# Mutating a minibinder against an archaeal ribonuclease P protein

The starting design was a 63-residue minibinder whose two helices and connecting loop lay against ribonuclease P protein component 2 from a Thermoprotei archaeon. However plausible, all structures and binding effects described here were computed, not measured.

Target sequence: MKRIRWRYMVFEIISQEELDIDKNALSEALVRSIKELWGLRGLMETSARLVYYDKMMKRGLIRCKHRYLHIVRSSLASIRELDGVKVIIRVIKVTGTRKRALELLRSYSEVA

Starting binder sequence: MRRREREKLEREIKWLEFNIEDFREVLSGFKGLGPRVKKIFEDFLKEAEELYKERKEKLKKAS

Here is the predicted structure of the unmutated complex.
């Protein structure tokens, strides 16, 4: 029996000016980027999901199937603007579990 | 060069460094991008590298 192997991307949004974006809007931007770059088939196969987002720190977690990490990683890199504001969605680390990803998120924010 | 102008230029250079790092990671870190996606990121990287060189040169001349 095959088990789905997940990957969790810990990310941070860097913006040139004040950015007020919520989880739903960010999720829509991710979905749109994947569809534009990789089509509906790429979106469906990837099973990408924004599973955590802290709006104040602009940091969060995206889950996808391990085989399709290249789809999500390239789609994040192609997002250059959110709500008219120039951004970089920086992938800090990739982990195999949600627990480890959340630990990294907490630890990284304490350095700031 | 004025302090505010220098600080803006340094921020732009840092921004471009992040872009370049990001695009290079996509291009070097994955097989299976395919020719279309690969070209998109090659073009992104070329643009970012050109802007980076221009900003670095401007900063160097002002020092």
């Amino acid at each position: 029996m095959k088990r789905i192997r997940w990957r969790y991307m810990v990310f941070e949004i860097i913006s040139q000016e004040e950015l007020d974006i919520d989880k739903n809007a960010l999720s829509e931007a991710l979905v749109r980027s994947i569809k534009e770059l990789w089509g509906l088939r790429g979106l469906m196969e990837t099973s990408a999901r924004l599973v955590y987002y802290d709006k104040m720190m602009k940091r969060g977690l995206i889950r996808c199937k391990h085989r399709y990490l290249h789809i999500v990683r390239s789609s994040l890199a192609s997002i250059r603007e959110l709500d008219g504001v120039k951004v970089i969605i920086r992938v800090i680390k990739v982990t195999g579990t949600r627990k480890r990803a959340l630990e990294l998120l907490r630890s990284y924010s304490e350095v700031a | 060069m004025r302090r505010r102008e220098r600080e803006k230029l340094e921020r732009e250079i840092k921004w471009l460094e992040f872009n370049i790092e990001d695009f290079r990671e996509v291009l070097s870190g994955f097989k299976g991008l395919g020719p279309r996606v690969k070209k998109i990121f090659e073009d992104f990287l070329k643009e970012a590298e050109e802007l980076y060189k221009e900003r670095k040169e401007k900063l160097k001349k002002a020092s």

On the binder's first helix, Trp15, Phe18 and Asn19 covered the target's strands around Ile14 and Ile88, while Asp22 and Glu25 formed salt bridges with target Arg73. Binder Val26 and Phe30 rested on the helix carrying that arginine. From the second helix, Val37 met target Leu37 and Trp38, and Phe41 and Phe44 reached the surface around target Ser78.

Each new design was compared with the reference, meaning the best design up to that point.

## 1. Val37 to Phe

Mutating binder Val37 to Phe sharply reduced predicted binding. The valine had sat against target Leu37 and Trp38, and with phenylalanine there was no reliable model of the complex. The ring may have been too bulky for this spot. The starting design remained the reference.

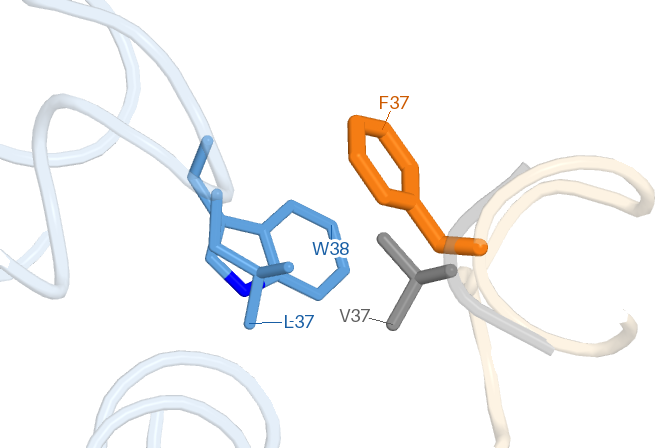
Val37 to Phe laid onto the earlier pose, with the old side chain in gray, the new one in orange, and target Leu37 and Trp38 in blue. Each close-up shows one of several predicted models, with close polar atoms joined by dashes; the text counts only contacts that most of the models share.

## 2. Met1 to Ser

Predicted binding was essentially unchanged by Met1 to Ser. Neither residue, at the binder's amino terminus, made lasting contact with the target, and the mutation was not kept.

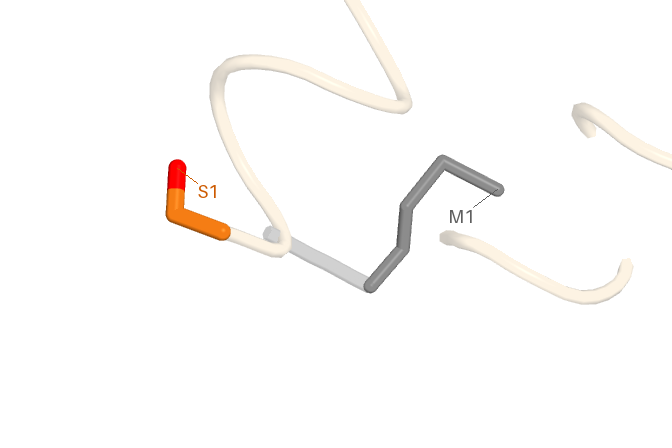
Met1 to Ser, with the old binder laid onto the new pose and no target residue near enough to draw.

## 3. Trp15 to Phe

With Trp15 to Phe in the first helix, the modelled interaction got stronger. Phenylalanine kept tryptophan's contacts with target Ile14, Gln16, Lys86, Val87 and Ile88, giving up only Ser15. Binder Arg11 also gained a backbone hydrogen bond to target Gln16. The smaller ring may have settled more easily onto this largely nonpolar patch. This design became the reference.

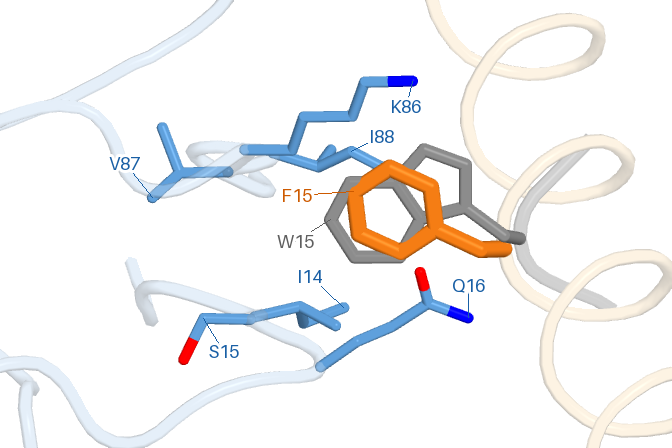
Trp15 to Phe among target Ile14, Ser15, Gln16, Lys86, Val87 and Ile88.

## 4. Phe41 to Ile

Phe41 to Ile, in the second helix, was strongly disfavored by the calculation. The ring had spanned target Leu37, Ser74, Ala77 and Ser78, whereas the isoleucine design could not be placed with confidence. Isoleucine branches next to the backbone, which may have suited the helix or this surface poorly. The mutation was dropped.

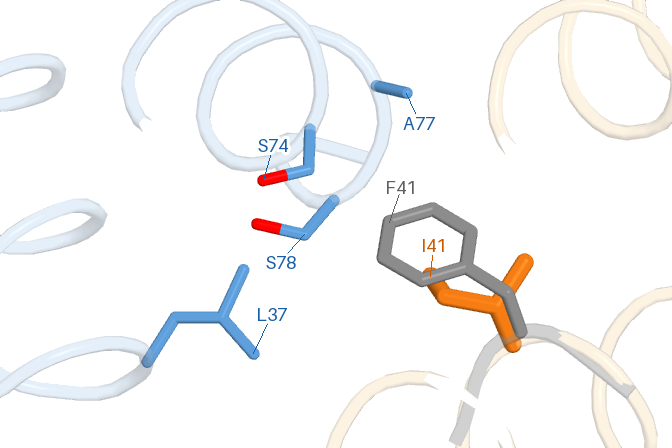
Phe41 to Ile laid onto the earlier pose, with target Leu37, Ser74, Ala77 and Ser78.

## 5. Lys31 to His

Changing Lys31 to His left the modelled interaction about as strong as before. This binder loop position had no steady partner on the target with either side chain, so the reference stood.

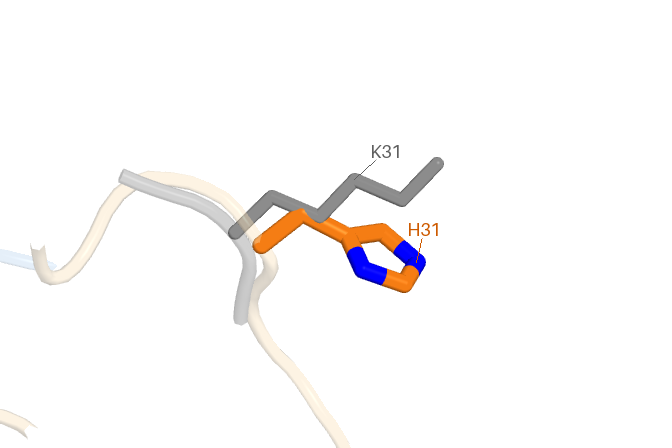
Lys31 to His, with no target residue within drawing distance.

## 6. Gly32 to Met

Gly32 to Met, also in the loop, was neither favored nor disfavored by the calculation. Glycine had only grazed target Trp38 and His70, while methionine lay against His70. The added contact brought no evident predicted gain, and glycine was retained.

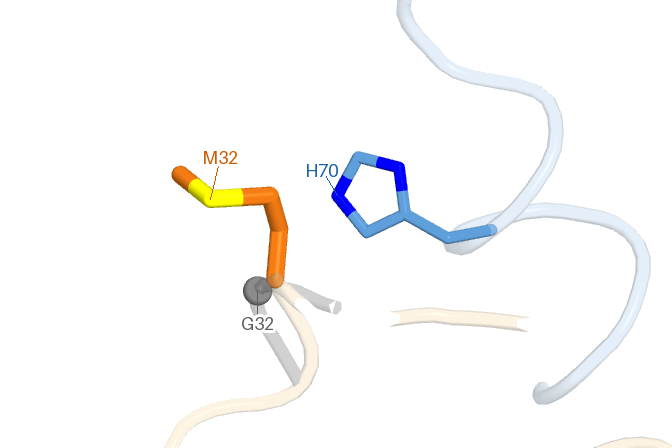
Gly32 to Met beside target His70.

## 7. Phe18 to Ile

Phe18 to Ile was predicted to stabilize the complex. Both side chains reached from the first helix to target Ile14 and Ile88, so the contacts alone did not explain the gain. A compact aliphatic group may simply have fitted the two isoleucines better. The new reference carried Phe15 and Ile18.

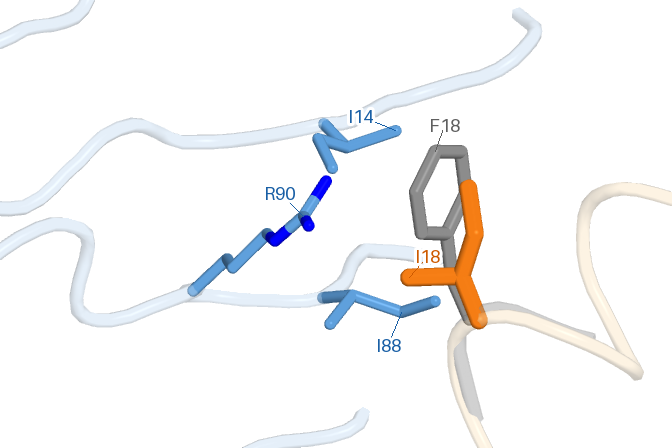
Phe18 to Ile with target Ile14, Ile88 and Arg90.

## 8. Phe23 to Val

The modelled interaction got much weaker on mutating Phe23 to Val, and no dependable pose emerged. This first-helix phenylalanine had only brushed target Ala77 and Arg80, too little to account for the loss. Its ring may have helped hold the binder's own helices in position. Phe23 stayed.

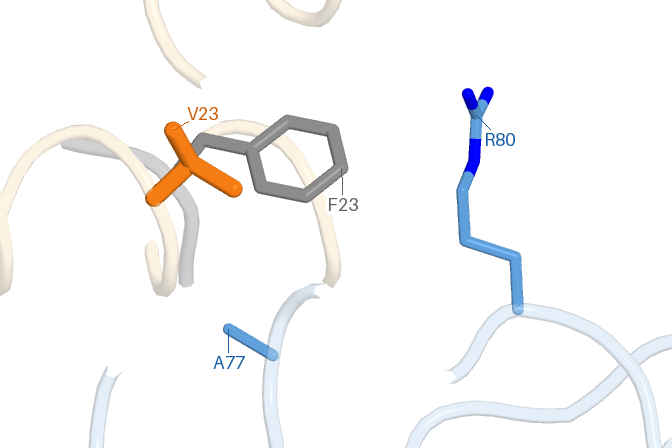
Phe23 to Val laid onto the earlier pose, near target Ala77 and Arg80.

## 9. Phe15 to Tyr

Phe15 to Tyr was predicted to destabilize the complex severely. Phenylalanine had nestled among target Ile14, Gln16, Lys86, Val87 and Ile88, but the tyrosine design had no convincing placement and was discarded. Tyrosine adds only a hydroxyl, which might have lacked either room or a hydrogen-bond partner.

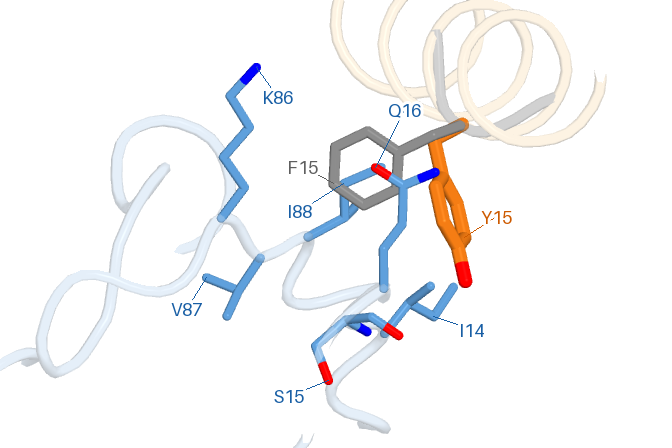
Phe15 to Tyr laid onto the earlier pose, with target Ile14 through Gln16 and Lys86 through Ile88.

## 10. Phe15 to Ile

Predicted binding fell steeply with Phe15 to Ile. In place of the ring's broad contact around target Ile14 and Ile88, the calculation found no trustworthy arrangement, and the reference kept Phe15. Together with the tryptophan and tyrosine results, this suggested a preference for a flat, nonpolar ring of modest size.

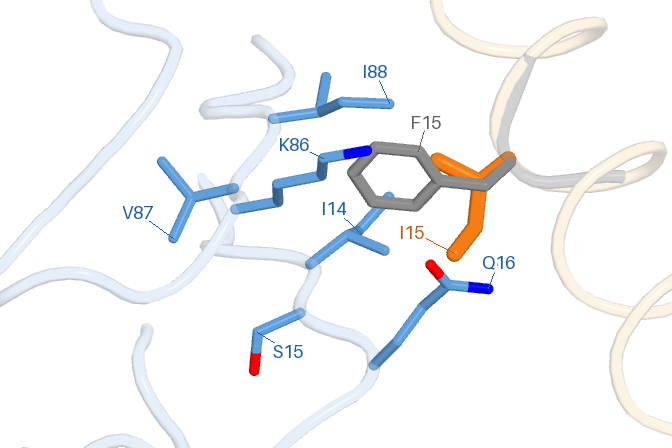
Phe15 to Ile laid onto the earlier pose, among target Ile14, Ser15, Gln16, Lys86, Val87 and Ile88.

## 11. Glu25 to Ala

The calculation heavily disfavored Glu25 to Ala. The mutation removed a first-helix carboxylate that had paired with target Arg73, and the binder's position became uncertain. Negative charge near that arginine probably mattered, with binder Asp22 alone apparently not enough in this design. Glu25 was retained.

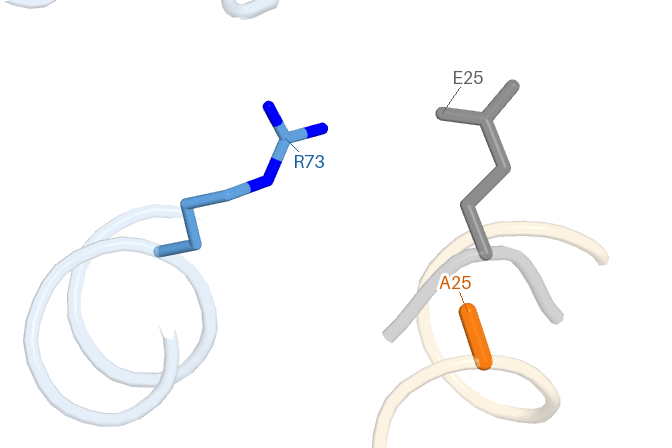
Glu25 to Ala beside target Arg73.

## 12. Phe41 to Tyr

Mutating Phe41 to Tyr made the modelled interaction far weaker. In the reference, the ring lay on target Ser74, Ala77 and Ser78, whereas tyrosine gave no credible pose. Serines can hydrogen-bond to a hydroxyl, but the longer side chain may have crowded the target helix. The design was set aside.

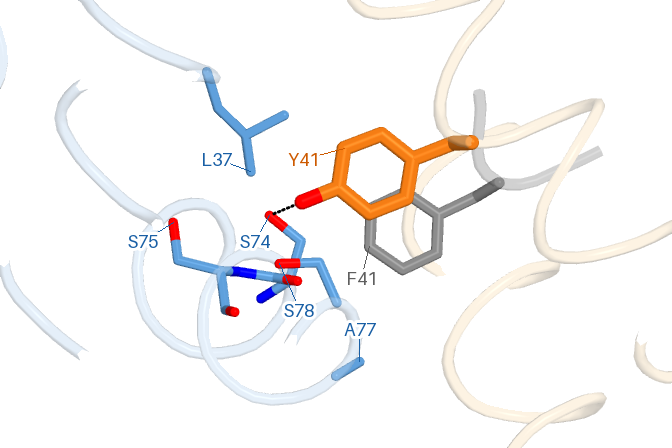
Phe41 to Tyr with target Leu37, Ser74, Ser75, Ala77 and Ser78.

## 13. Phe41 to Leu

Phe41 to Leu improved predicted binding. Leucine kept the contact with target Ser74 but not those with Ala77 and Ser78, and binder Phe23 now rested on Ala77. Binder Arg11 lost its hydrogen bond to target Gln16, and binder Leu33 its close contact with target Trp38.

The gain despite these losses suggested that fit mattered more than the extent of contact. Leucine is smaller than phenylalanine or tyrosine and suits a helix better than isoleucine, so it may have let the binder sit more comfortably. Leu41 joined Phe15 and Ile18 in the reference.

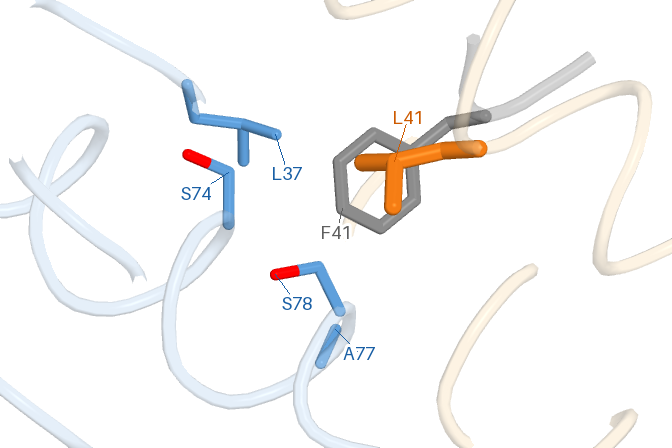
Phe41 to Leu with target Leu37, Ser74, Ala77 and Ser78.

## 14. Phe44 to Leu

Phe44 to Leu, a turn further along the second helix, made no appreciable difference to predicted binding. Both residues lay against target Ser78 and Arg80, so an aromatic ring seemed dispensable here. The mutation was not carried forward.

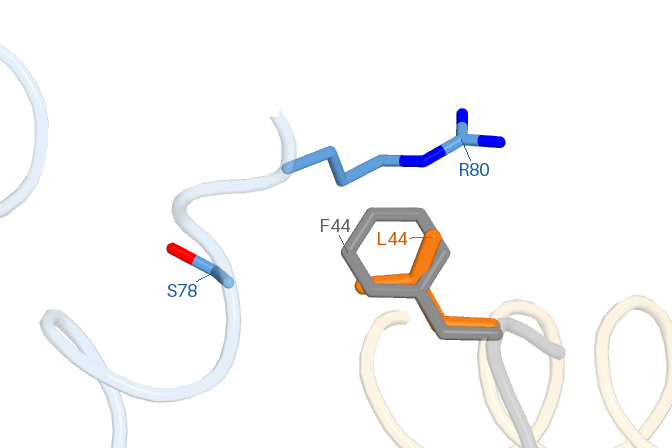
Phe44 to Leu beside target Ser78 and Arg80.

## 15. Glu12 to Thr

The modelled interaction held steady with Glu12 to Thr in the first helix. Glutamate had only skimmed target Gln16, whereas threonine hydrogen-bonded to it, and binder Leu41 gained contact with target Ser78. A hydrogen bond at an interface's edge competes with water, which may explain the lack of benefit. The reference kept Glu12.

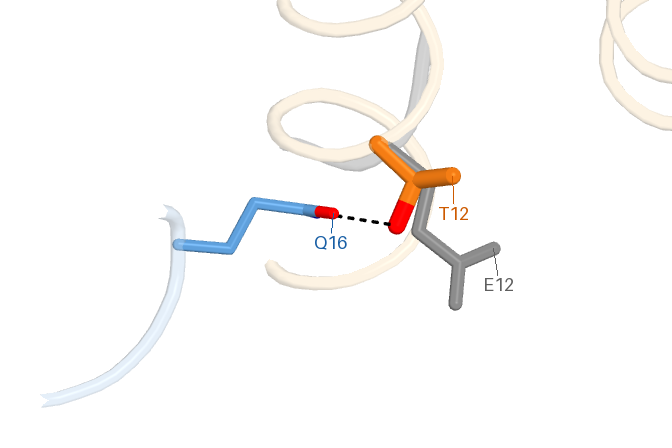
Glu12 to Thr beside target Gln16.

## 16. Leu33 to Met

Leu33 to Met, in the binder loop, reduced predicted binding. Leucine had lightly touched target Trp38, His70 and Ser74, while methionine grazed only Trp38. Elsewhere, binder Asp22 lost its salt bridge to target Arg73, binder Val26 lost contact with the same arginine, and binder Phe30 parted from target Leu69. The longer, more flexible side chain may have shifted the loop and its neighbors. Leu33 was kept.

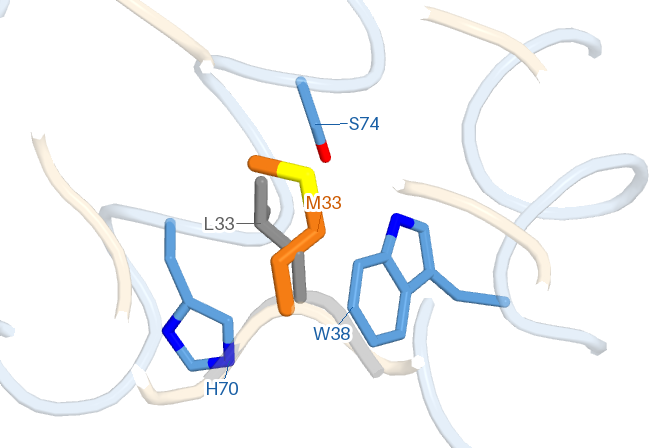
Leu33 to Met with target Trp38, His70 and Ser74.

## 17. Val37 to Asp

Val37 to Asp was predicted to destabilize the complex greatly, leaving no well-defined pose. Aspartate is close to valine in size, but burying its charge against the nonpolar side chains of target Leu37 and Trp38 would probably be costly. The mutation was rejected.

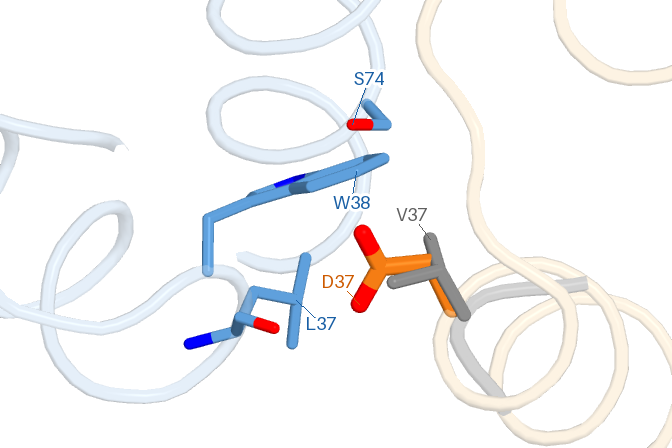
Val37 to Asp laid onto the earlier pose, with target Leu37, Trp38 and Ser74.

## The final design

The best design was design 13, which combined Trp15 to Phe, Phe18 to Ile and Phe41 to Leu. Its predicted binding was far better than that of the starting design, and its interface was modelled with confidence.

Final binder sequence: MRRREREKLEREIKFLEINIEDFREVLSGFKGLGPRVKKILEDFLKEAEELYKERKEKLKKAS

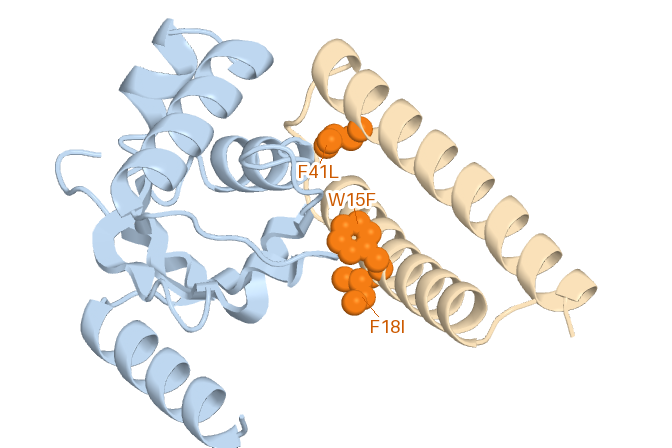
The whole final complex, with the target in pale blue, the binder in pale orange and the side chains that differ from the start as orange spheres.

## What this target wants from a binder

On the target's strands around Ile14 and Ile88, the predictions favored closely fitted nonpolar side chains. Binder position 15 did best with phenylalanine, less well with tryptophan and poorly with tyrosine or isoleucine. At position 18, isoleucine was preferred to phenylalanine.

Near target Arg73, the models favored acidic residues flanked by hydrophobic ones. Binder Asp22 made the final salt bridge, with Val26 and Phe30 alongside. Glu25 also appeared worth keeping, although its own bridge was not among the final contacts, as did Phe23 and Leu33.

On the second helix, the calculation favored small, nonpolar Val37 against target Leu37 and Trp38, and Leu41 against target Ser74. Position 44 accepted phenylalanine or leucine. Binder Arg36 hydrogen-bonded to the backbone of target Glu36 and Leu37, and binder Glu47 paired with target Arg80, though neither was mutated.

The predictions argued against a bulky ring or negative charge at binder position 37, tyrosine or isoleucine at 41, valine at 23, alanine at 25 and methionine at 33. Extra contacts at positions 12 and 32 offered little. Each computed gain came from replacing a large aromatic residue at the interface with a somewhat smaller hydrophobic one of suitable shape.